# Shaping a minibinder against a GyrI-like protein

The target was a GyrI-like domain-containing protein from Microbacterium.

Target sequence: MSVFPAEPFDGIEQITVEPTPIAVVRHVGLRLSDLARVFDPAYTALARAFAEGALVPAGPAGPALAVYHGDAMAEFDLEIGFPVEAAPSAPLTVDGIEISASALPGGSALATTHIGGFEGLGAAWAGLYGEAASRGLERSGDWIEIYVSDPRTTAETDLRTDLVLGIEAPASPDV

Starting binder: QFEFLRRALKQSKNREVARIILMHIAFEAVHKYFYRRMRRLGRDDGDDDYEELEEFRDLLDFLNELYDELFA

Co-folded model of the target and the binder:
Amino acid sequence: MSVFPAEPFDGIEQITVEPTPIAVVRHVGLRLSDLARVFDPAYTALARAFAEGALVPAGPAGPALAVYHGDAMAEFDLEIGFPVEAAPSAPLTVDGIEISASALPGGSALATTHIGGFEGLGAAWAGLYGEAASRGLERSGDWIEIYVSDPRTTAETDLRTDLVLGIEAPASPDV
Amino acid sequence: QFEFLRRALKQSKNREVARIILMHIAFEAVHKYFYRRMRRLGRDDGDDDYEELEEFRDLLDFLNELYDELFA
């Protein structure tokens, strides 16, 4: 099952994420206040790597994404990048920024789509957290934002961001 | 303003609810800043960006400190 559906998720769906190859700029040990200074340099370096042909995106319009590992309110690691046809065999350096191979965290997740700008995005994440708790699901500590539409060229009311909250799958009962 | 938020969340009986509220506020702030930056790409207006960046960082620093106070 693809984590990149053409159509928005319908409400909150449980999905299985395949370990998809991605090329990323990786940061470790971040706090929330660090985010203002890491996204722009990472996105700029990745865009240049694609423009120079050092990376090839997966599919016709591989979306930008961010993968968070840990607790977003405490200390977390962050991977900013794109899905790629094949992970780079060795790290690249562009504008002093290292771009390296990684993969989406495979496993079970709850997913939803947010339509619109930044307003309501926090509520959408809170909804995923609440749904996991309501179902008795433990969060894995990994979560993904997929920026399906480009905010530079898409009207705010049409922006699509897919949210993917990693969960520990309950053991399948065979009884 | 921030003190009101601290007081309200310390009185919460459900820690997971308090965590979700903080996450909601923090993510709204981060994405508000991110979208403003993306839409302004290539513009020559540095003075407003500096003041917005400091206010944004002050808010996120406060939220990080409050989280540490409540959940550390």
């Amino acid at each position: 099952m693809s984590v990149f559906p053409a159509e928005p998720f319908d409400g909150i769906e449980q999905i299985t994420v395949e370990p998809t190859p991605i090329a990323v700029v990786r940061h470790v040990g971040l706090r929330l206040s660090d985010l203002a200074r890491v996204f722009d340099p990472a996105y700029t370096a990745l865009a240049r790597a694609f423009a120079e042909g050092a990376l090839v995106p997966a599919g016709p319009a591989g979306p930008a994404l961010a993968v968070y590992h840990g607790d977003a309110m405490a200390e977390f690691d962050l991977e900013i990048g794109f899905p790629v046809e094949a992970a780079p065999s060795a790290p690249l350096t562009v504008d002093g920024i290292e771009i390296s191979a990684s993969a989406l965290p495979g496993g079970s997740a709850l997913a939803t789509t947010h339509i619109g700008g930044f307003e309501g995005l926090g509520a959408a994440w809170a909804g995923l957290y609440g749904e996991a708790a309501s179902r008795g699901l433990e969060r894995s500590g990994d979560w993904i934002e997929i920026y399906v539409s480009d905010p530079r060229t898409t009207a705010e009311t049409d922006l699509r961001t897919d949210l993917v909250l990693g969960i520990e799958a309950p053991a399948s009962p065979d009884v | 303003q921030f003190e009101f938020l601290r007081r309200a969340l310390k009185q919460s009986k459900n820690r997971e609810v308090a965590r979700i509220i903080l996450m909601h506020i923090a993510f709204e702030a981060v994405h508000k800043y991110f979208y403003r930056r993306m839409r302004r790409l290539g513009r020559d207006d540095g003075d407003d960006d500096y003041e917005e960046l400091e206010e944004f960082r002050d808010l996120l620093d406060f939220l990080n400190e409050l989280y540490d106070e409540l959940f550390a």

Every structure and every effect on binding described here is a prediction model's best guess, and none was measured.

## The second helix and its flanks

Round 1 made D61M in the binder's third helix, where the aspartate hydrogen-bonded to target S33. The change was expected to leave the complex about as stable as before, and the starting design remained the parent. Methionine rested against S33 while binder N64 picked up a bond to that serine's backbone, perhaps compensating.

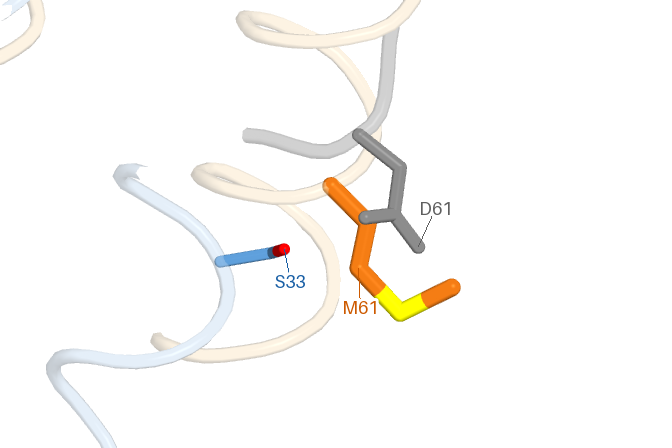
D61M beside target S33, with the old side chain gray, the new one orange and target residues blue. These views use one predicted model apiece and draw its polar contacts as dashes; the text follows the consensus of the predictions, so the two can differ.

Round 2 made R19Y/F34L in the second helix. R19 had formed a salt bridge with target D71, and F34 had leaned on target F39. For this pair, predicted binding was higher, and the design became the parent. Y19 hydrogen-bonded to D71 and reached target M73 and Y129, while L34 kept F39 and added target Y43 and Y147. Broader nonpolar contact probably helped, though either change could have been responsible.

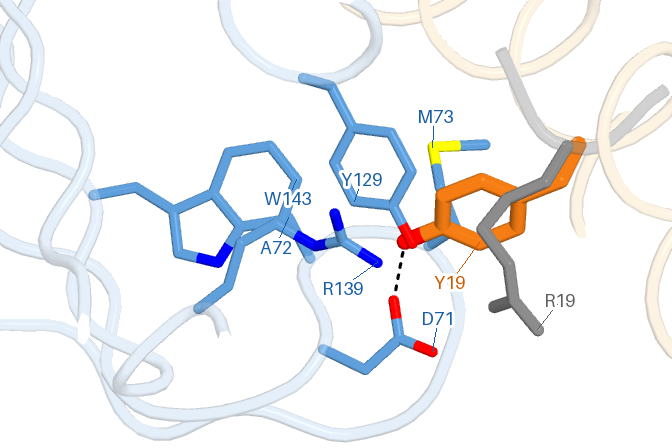
R19Y among target D71, M73 and Y129.

Round 3, E28G, replaced a glutamate that touched target E119 and hydrogen-bonded to the backbone of G120 and G122. Affinity was predicted to fall, so E28 stayed. Glycine scarcely reached the target, and binder K32 lost target F118. The carboxylate likely anchored this loop through its backbone amides, and glycine may also have loosened the binder's helix.

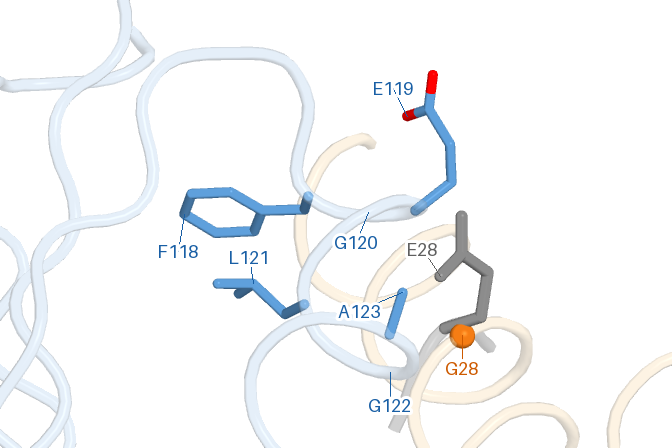
E28G beside target E119, G120 and G122.

Round 4 tried R39K, where arginine bonded to the backbone of target P151 and T154. With lysine in place, the modelled binder appeared to match the parent, which was retained. Lysine touched P151 without either bond, suggesting that they were worth little.

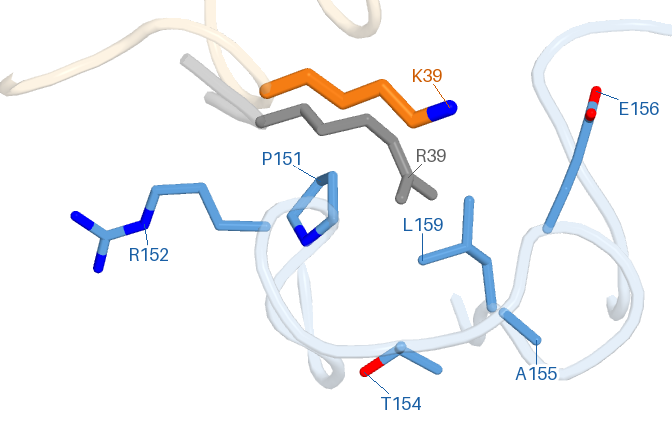
R39K near target P151 and T154.

Round 5 made H31W. The histidine lay against target F118 and L121 and hydrogen-bonded to E145. The computed effect was unfavorable, and H31 stayed. Tryptophan kept the bond but exchanged F118 for target Y147, which binder M38 no longer touched. The larger ring probably fitted this partly polar site less well.

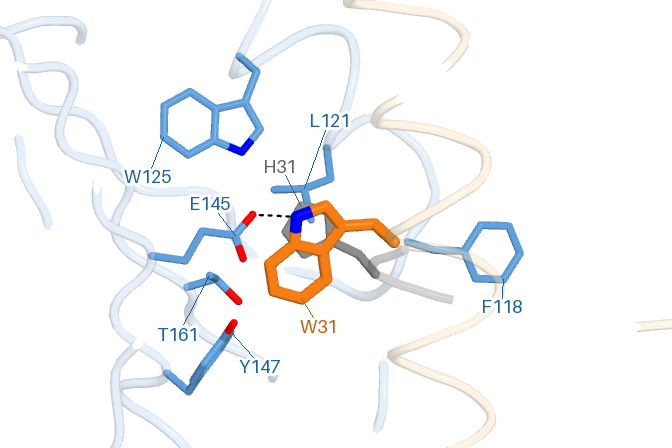
H31W among target F118, L121, E145 and Y147.

Round 6 made H24E, at a histidine lying over target G122 and A123. The change was expected to strengthen the complex and was carried forward. Glutamate touched the same residues, so the contacts did not explain the gain. Those residues sit near the start of a target helix, whose positive end might favor a carboxylate.

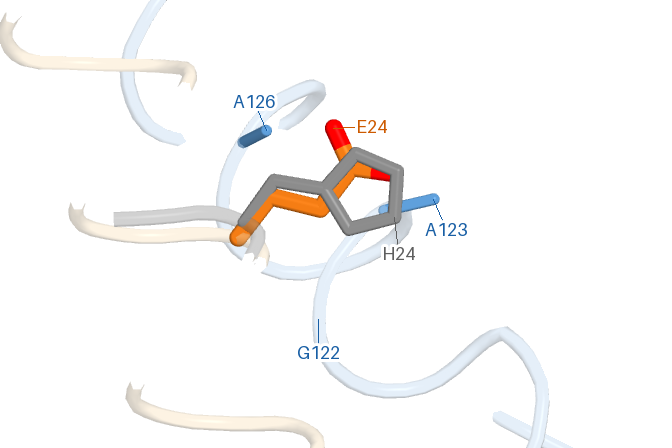
H24E over target G122, A123 and A126.

## Around target L32 and M73

Round 7 combined A26D/R57M. A26 sat against target L32 and M73, and R57, in the third helix, against target A36. Predicted binding was lower, and both changes were dropped. D26 kept alanine's neighbors, while M57 met target S33 instead. A charge between hydrophobic side chains was the likelier cost, although it was never tested alone.

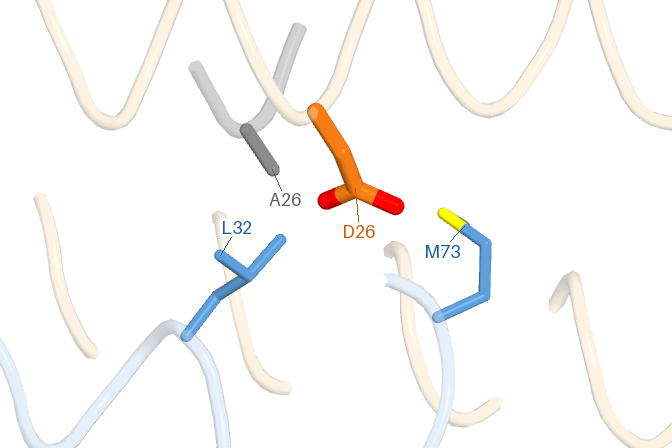
A26D beside target L32 and M73.

Round 8 made L60M, where the third-helix leucine touched target L32 and S33. Affinity was predicted to increase, giving a new parent. In this model methionine contacted only L32, and binder L41 gained target Y43. The flexible side chain may have let the helices settle better, but the contacts offered no clear reason.

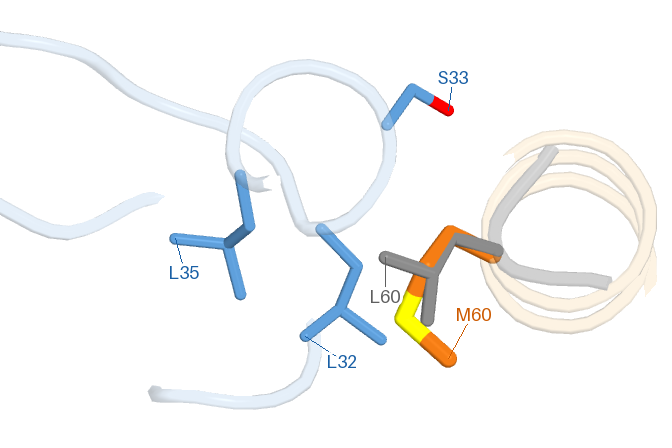
L60M near target L32, S33 and L35.

Round 9 paired M23F/Y33I in the second helix. M23 nestled among target M73, W125, Y129 and W143, whereas Y33 only grazed target A36 and D40. With both in place, the binder was predicted to underperform the parent, and neither was kept. F23 gained target A72 and A126 but lost W143, and I33 settled on A36. Binder A26 and F27 also shed contacts, so the rigid ring may have disturbed its neighbors, though I33 could have contributed to the loss.

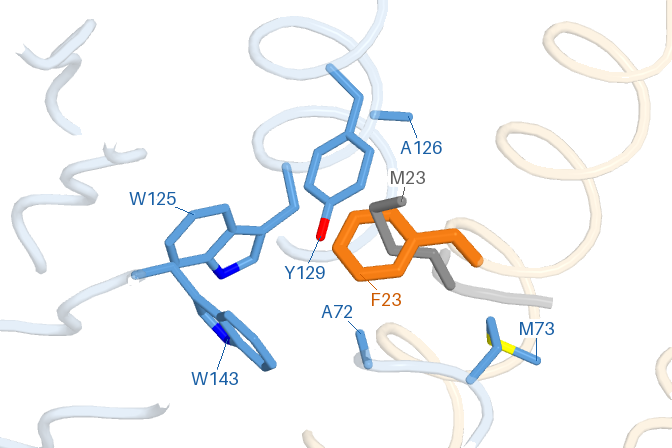
M23F among target M73, W125, Y129 and W143.

Round 10 tried Y19F/L63V. Y19 hydrogen-bonded to target D71, and third-helix L63 touched target L32. The pair was computed to be unfavorable and was discarded. F19 retained target M73 and Y129 but lost D71, V63 hardly reached L32, and the salt bridge from binder E16 to target R139 disappeared. The missing hydroxyl, the shorter side chain at 63, or both could account for the result.

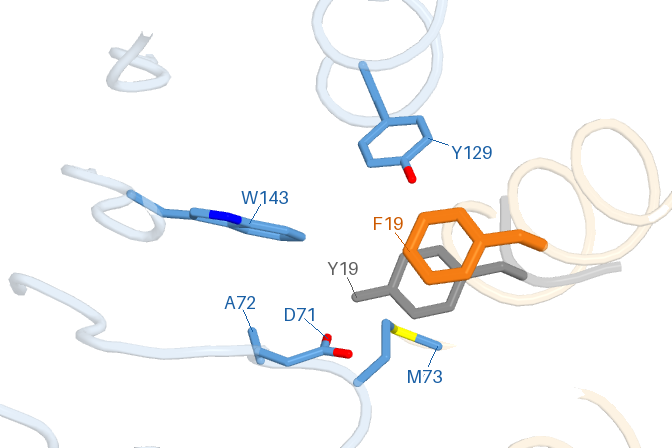
Y19F beside target D71, M73 and Y129.

## The target's P151 loop and tryptophan patch

Round 11 made R39E, reversing the charge of the arginine bonded to the backbone of target P151. The complex was expected to be essentially unchanged in strength, and the parent stood. Glutamate only brushed target P151 and R152, so charge seemed to matter little here.

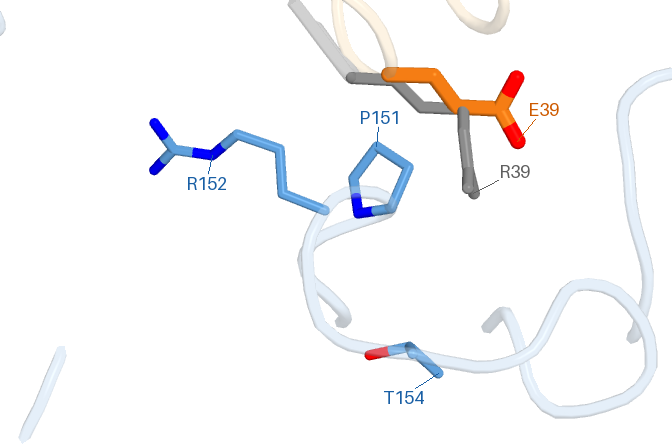
R39E near target P151, R152 and T154.

Round 12 made F27Y midway along the second helix, where phenylalanine contacted target Y68, A72, M73, W125, W143 and E145. For tyrosine, modelled binding was lower, and it was not kept. Y27 retained W125, gained target L32 and hydrogen-bonded to W143, but gave up the rest. Accommodating a hydroxyl probably shifted the ring within this largely nonpolar site.

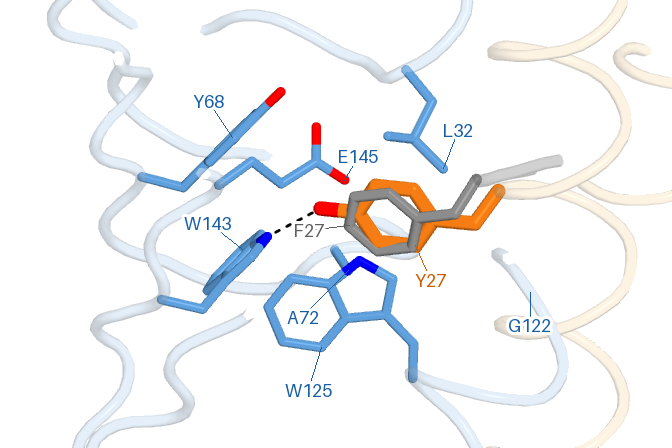
F27Y among target L32, Y68, W125 and W143.

Round 13 tried R39N, again replacing the arginine bonded to target P151. Affinity was predicted to stay put, and R39 remained. Asparagine made only glancing contact with target P151 and R152, further suggesting that this position carried little load.

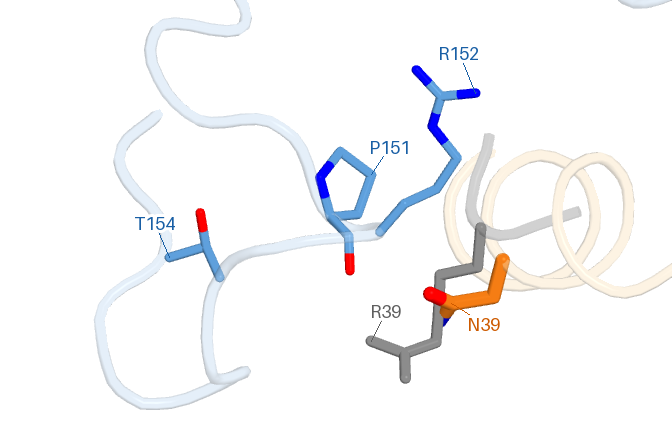
R39N near target P151, R152 and T154.

Round 14 combined F27L/K32G. F27 occupied the site by target W125 and W143, and K32 lay against target F118. With these changes, the design was predicted to outbind the parent, and it took its place. L27 held both tryptophans and added target L32, while G32 made no lasting contact. Binder L22, E24 and V30 gained target M73, A126 and L32, respectively. A compact, nonpolar leucine may have seated the helix better, but similar gains had appeared in weaker predicted binders, and neither change was isolated.

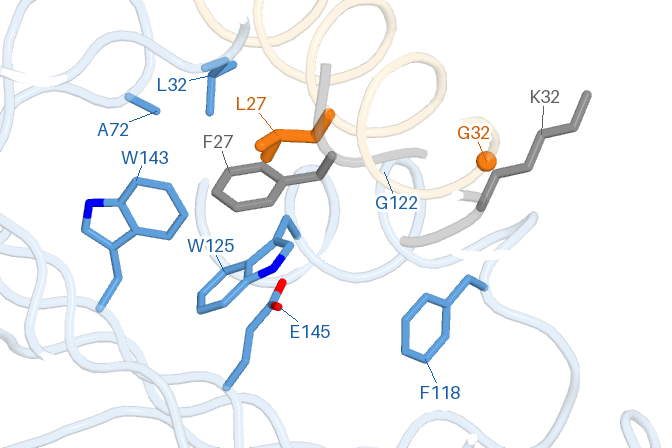
F27L/K32G with target L32, F118, W125 and W143.

## From the outer helices to the center

Round 15 made F56Y/Y67W in the third helix. F56 touched target S33, while Y67 hydrogen-bonded to target D71 and lay over M73 and A74. The predicted effect was unfavorable, so the parent stood. Y56 made only marginal contact, and W67 bonded to the M73 backbone but lost D71 and A74. The new bond apparently did not offset the losses at one or both positions.

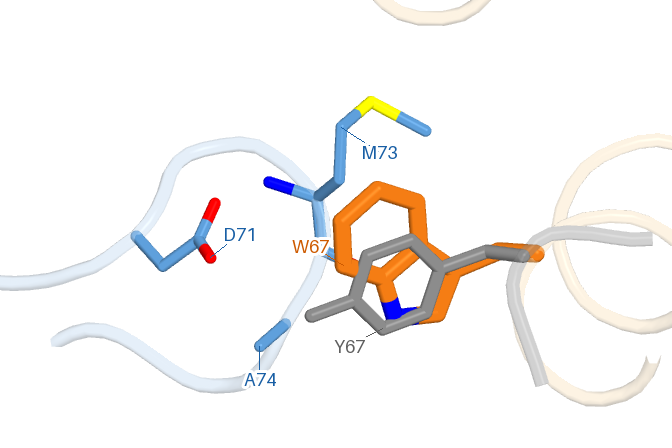
Y67W beside target D71, M73 and A74.

Round 16 made Q1G/L70F, at opposite ends of the binder, where neither residue consistently touched the target. The pair was expected to leave the complex about as strong and was not adopted. The replacements also stayed clear of the target, which probably explained the indifference.

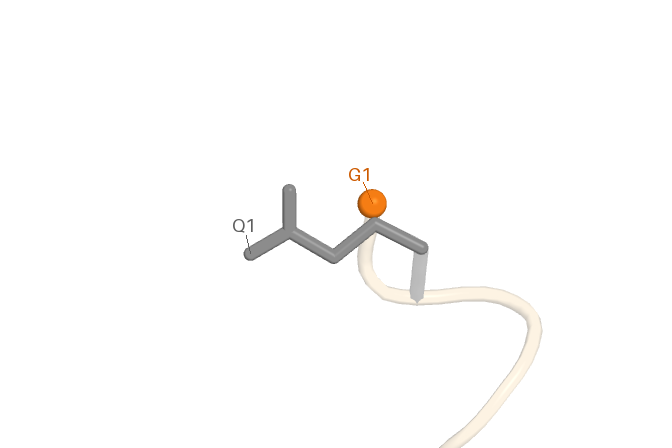
Q1G, with no target residue near enough to show.

Round 17 made A8E in the first helix, also outside the interface. Computed binding was steady, and A8 stayed. Glutamate found no stable partner on the target, and binder E28 lost its bond to target G120 at no evident cost.

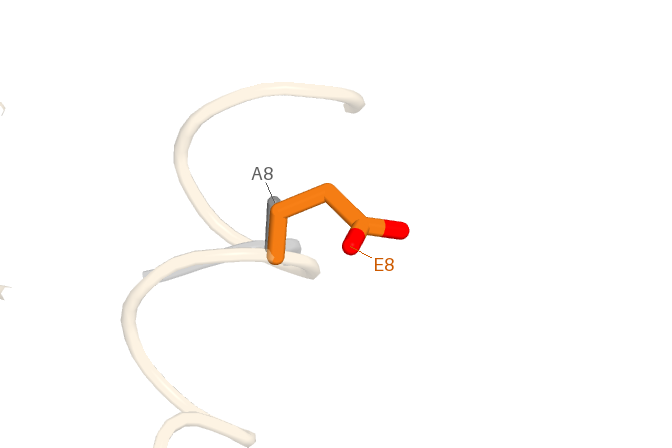
A8E, with no target residue close enough to appear.

Round 18 paired M23Y/Y35L. M23 contacted target M73, W125 and Y129, and Y35, further along the second helix, contacted target F118, E156 and L159. Affinity was predicted to drop sharply, and the pair was rejected. Y23 traded M73 for target A72 and A126, while L35 kept only F118. Binder E16 lost its salt bridge to target R139, and binder L27 lost target L32. Crowding at 23 and lost coverage at 35 were both plausible causes that could not be separated.

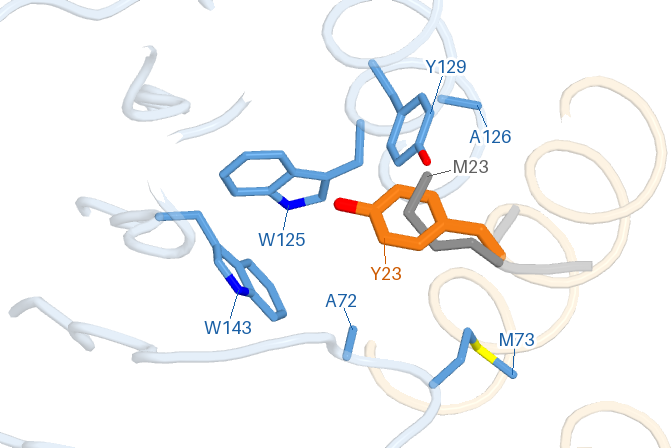
M23Y among target A72, M73, W125 and Y129.

## The assembled interface

The best design came from round 14 and carried R19Y/H24E/F27L/K32G/F34L/L60M. It was predicted to bind far better than the start, with a confidently modelled interface.

Final binder: QFEFLRRALKQSKNREVAYIILMEIALEAVHGYLYRRMRRLGRDDGDDDYEELEEFRDLMDFLNELYDELFA

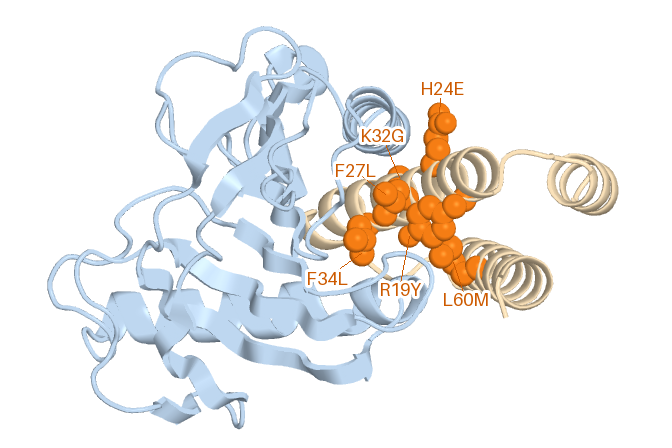
The final complex, with the target pale blue, the binder pale orange and side chains that differ from the start as orange spheres.

The predictions favored an interface carried by the binder's second helix, with a nonpolar center of modest bulk: M23, A26 and L27 against target L32, M73, W125, Y129 and W143. Around that center they favored tyrosine at 19 for target D71, glutamates at 24 and 28 by target G120 to A123, and histidine at 31 for target F118 and E145. Binder L34 and Y35 extended the hydrophobic surface, and the third helix supported it with a flexible methionine at 60 and a hydrogen-bonding tyrosine at 67.

They disfavored glycine at binder position 28, tryptophan at 31 and tyrosine at 27. On the weaker evidence of paired changes, they also argued against aromatic rings at 23, aspartate at 26, removing the hydroxyl at 19, shortening 35 or 63, and enlarging 56 or 67. The changes tried at 1, 8, 39, 61 and 70 made little predicted difference.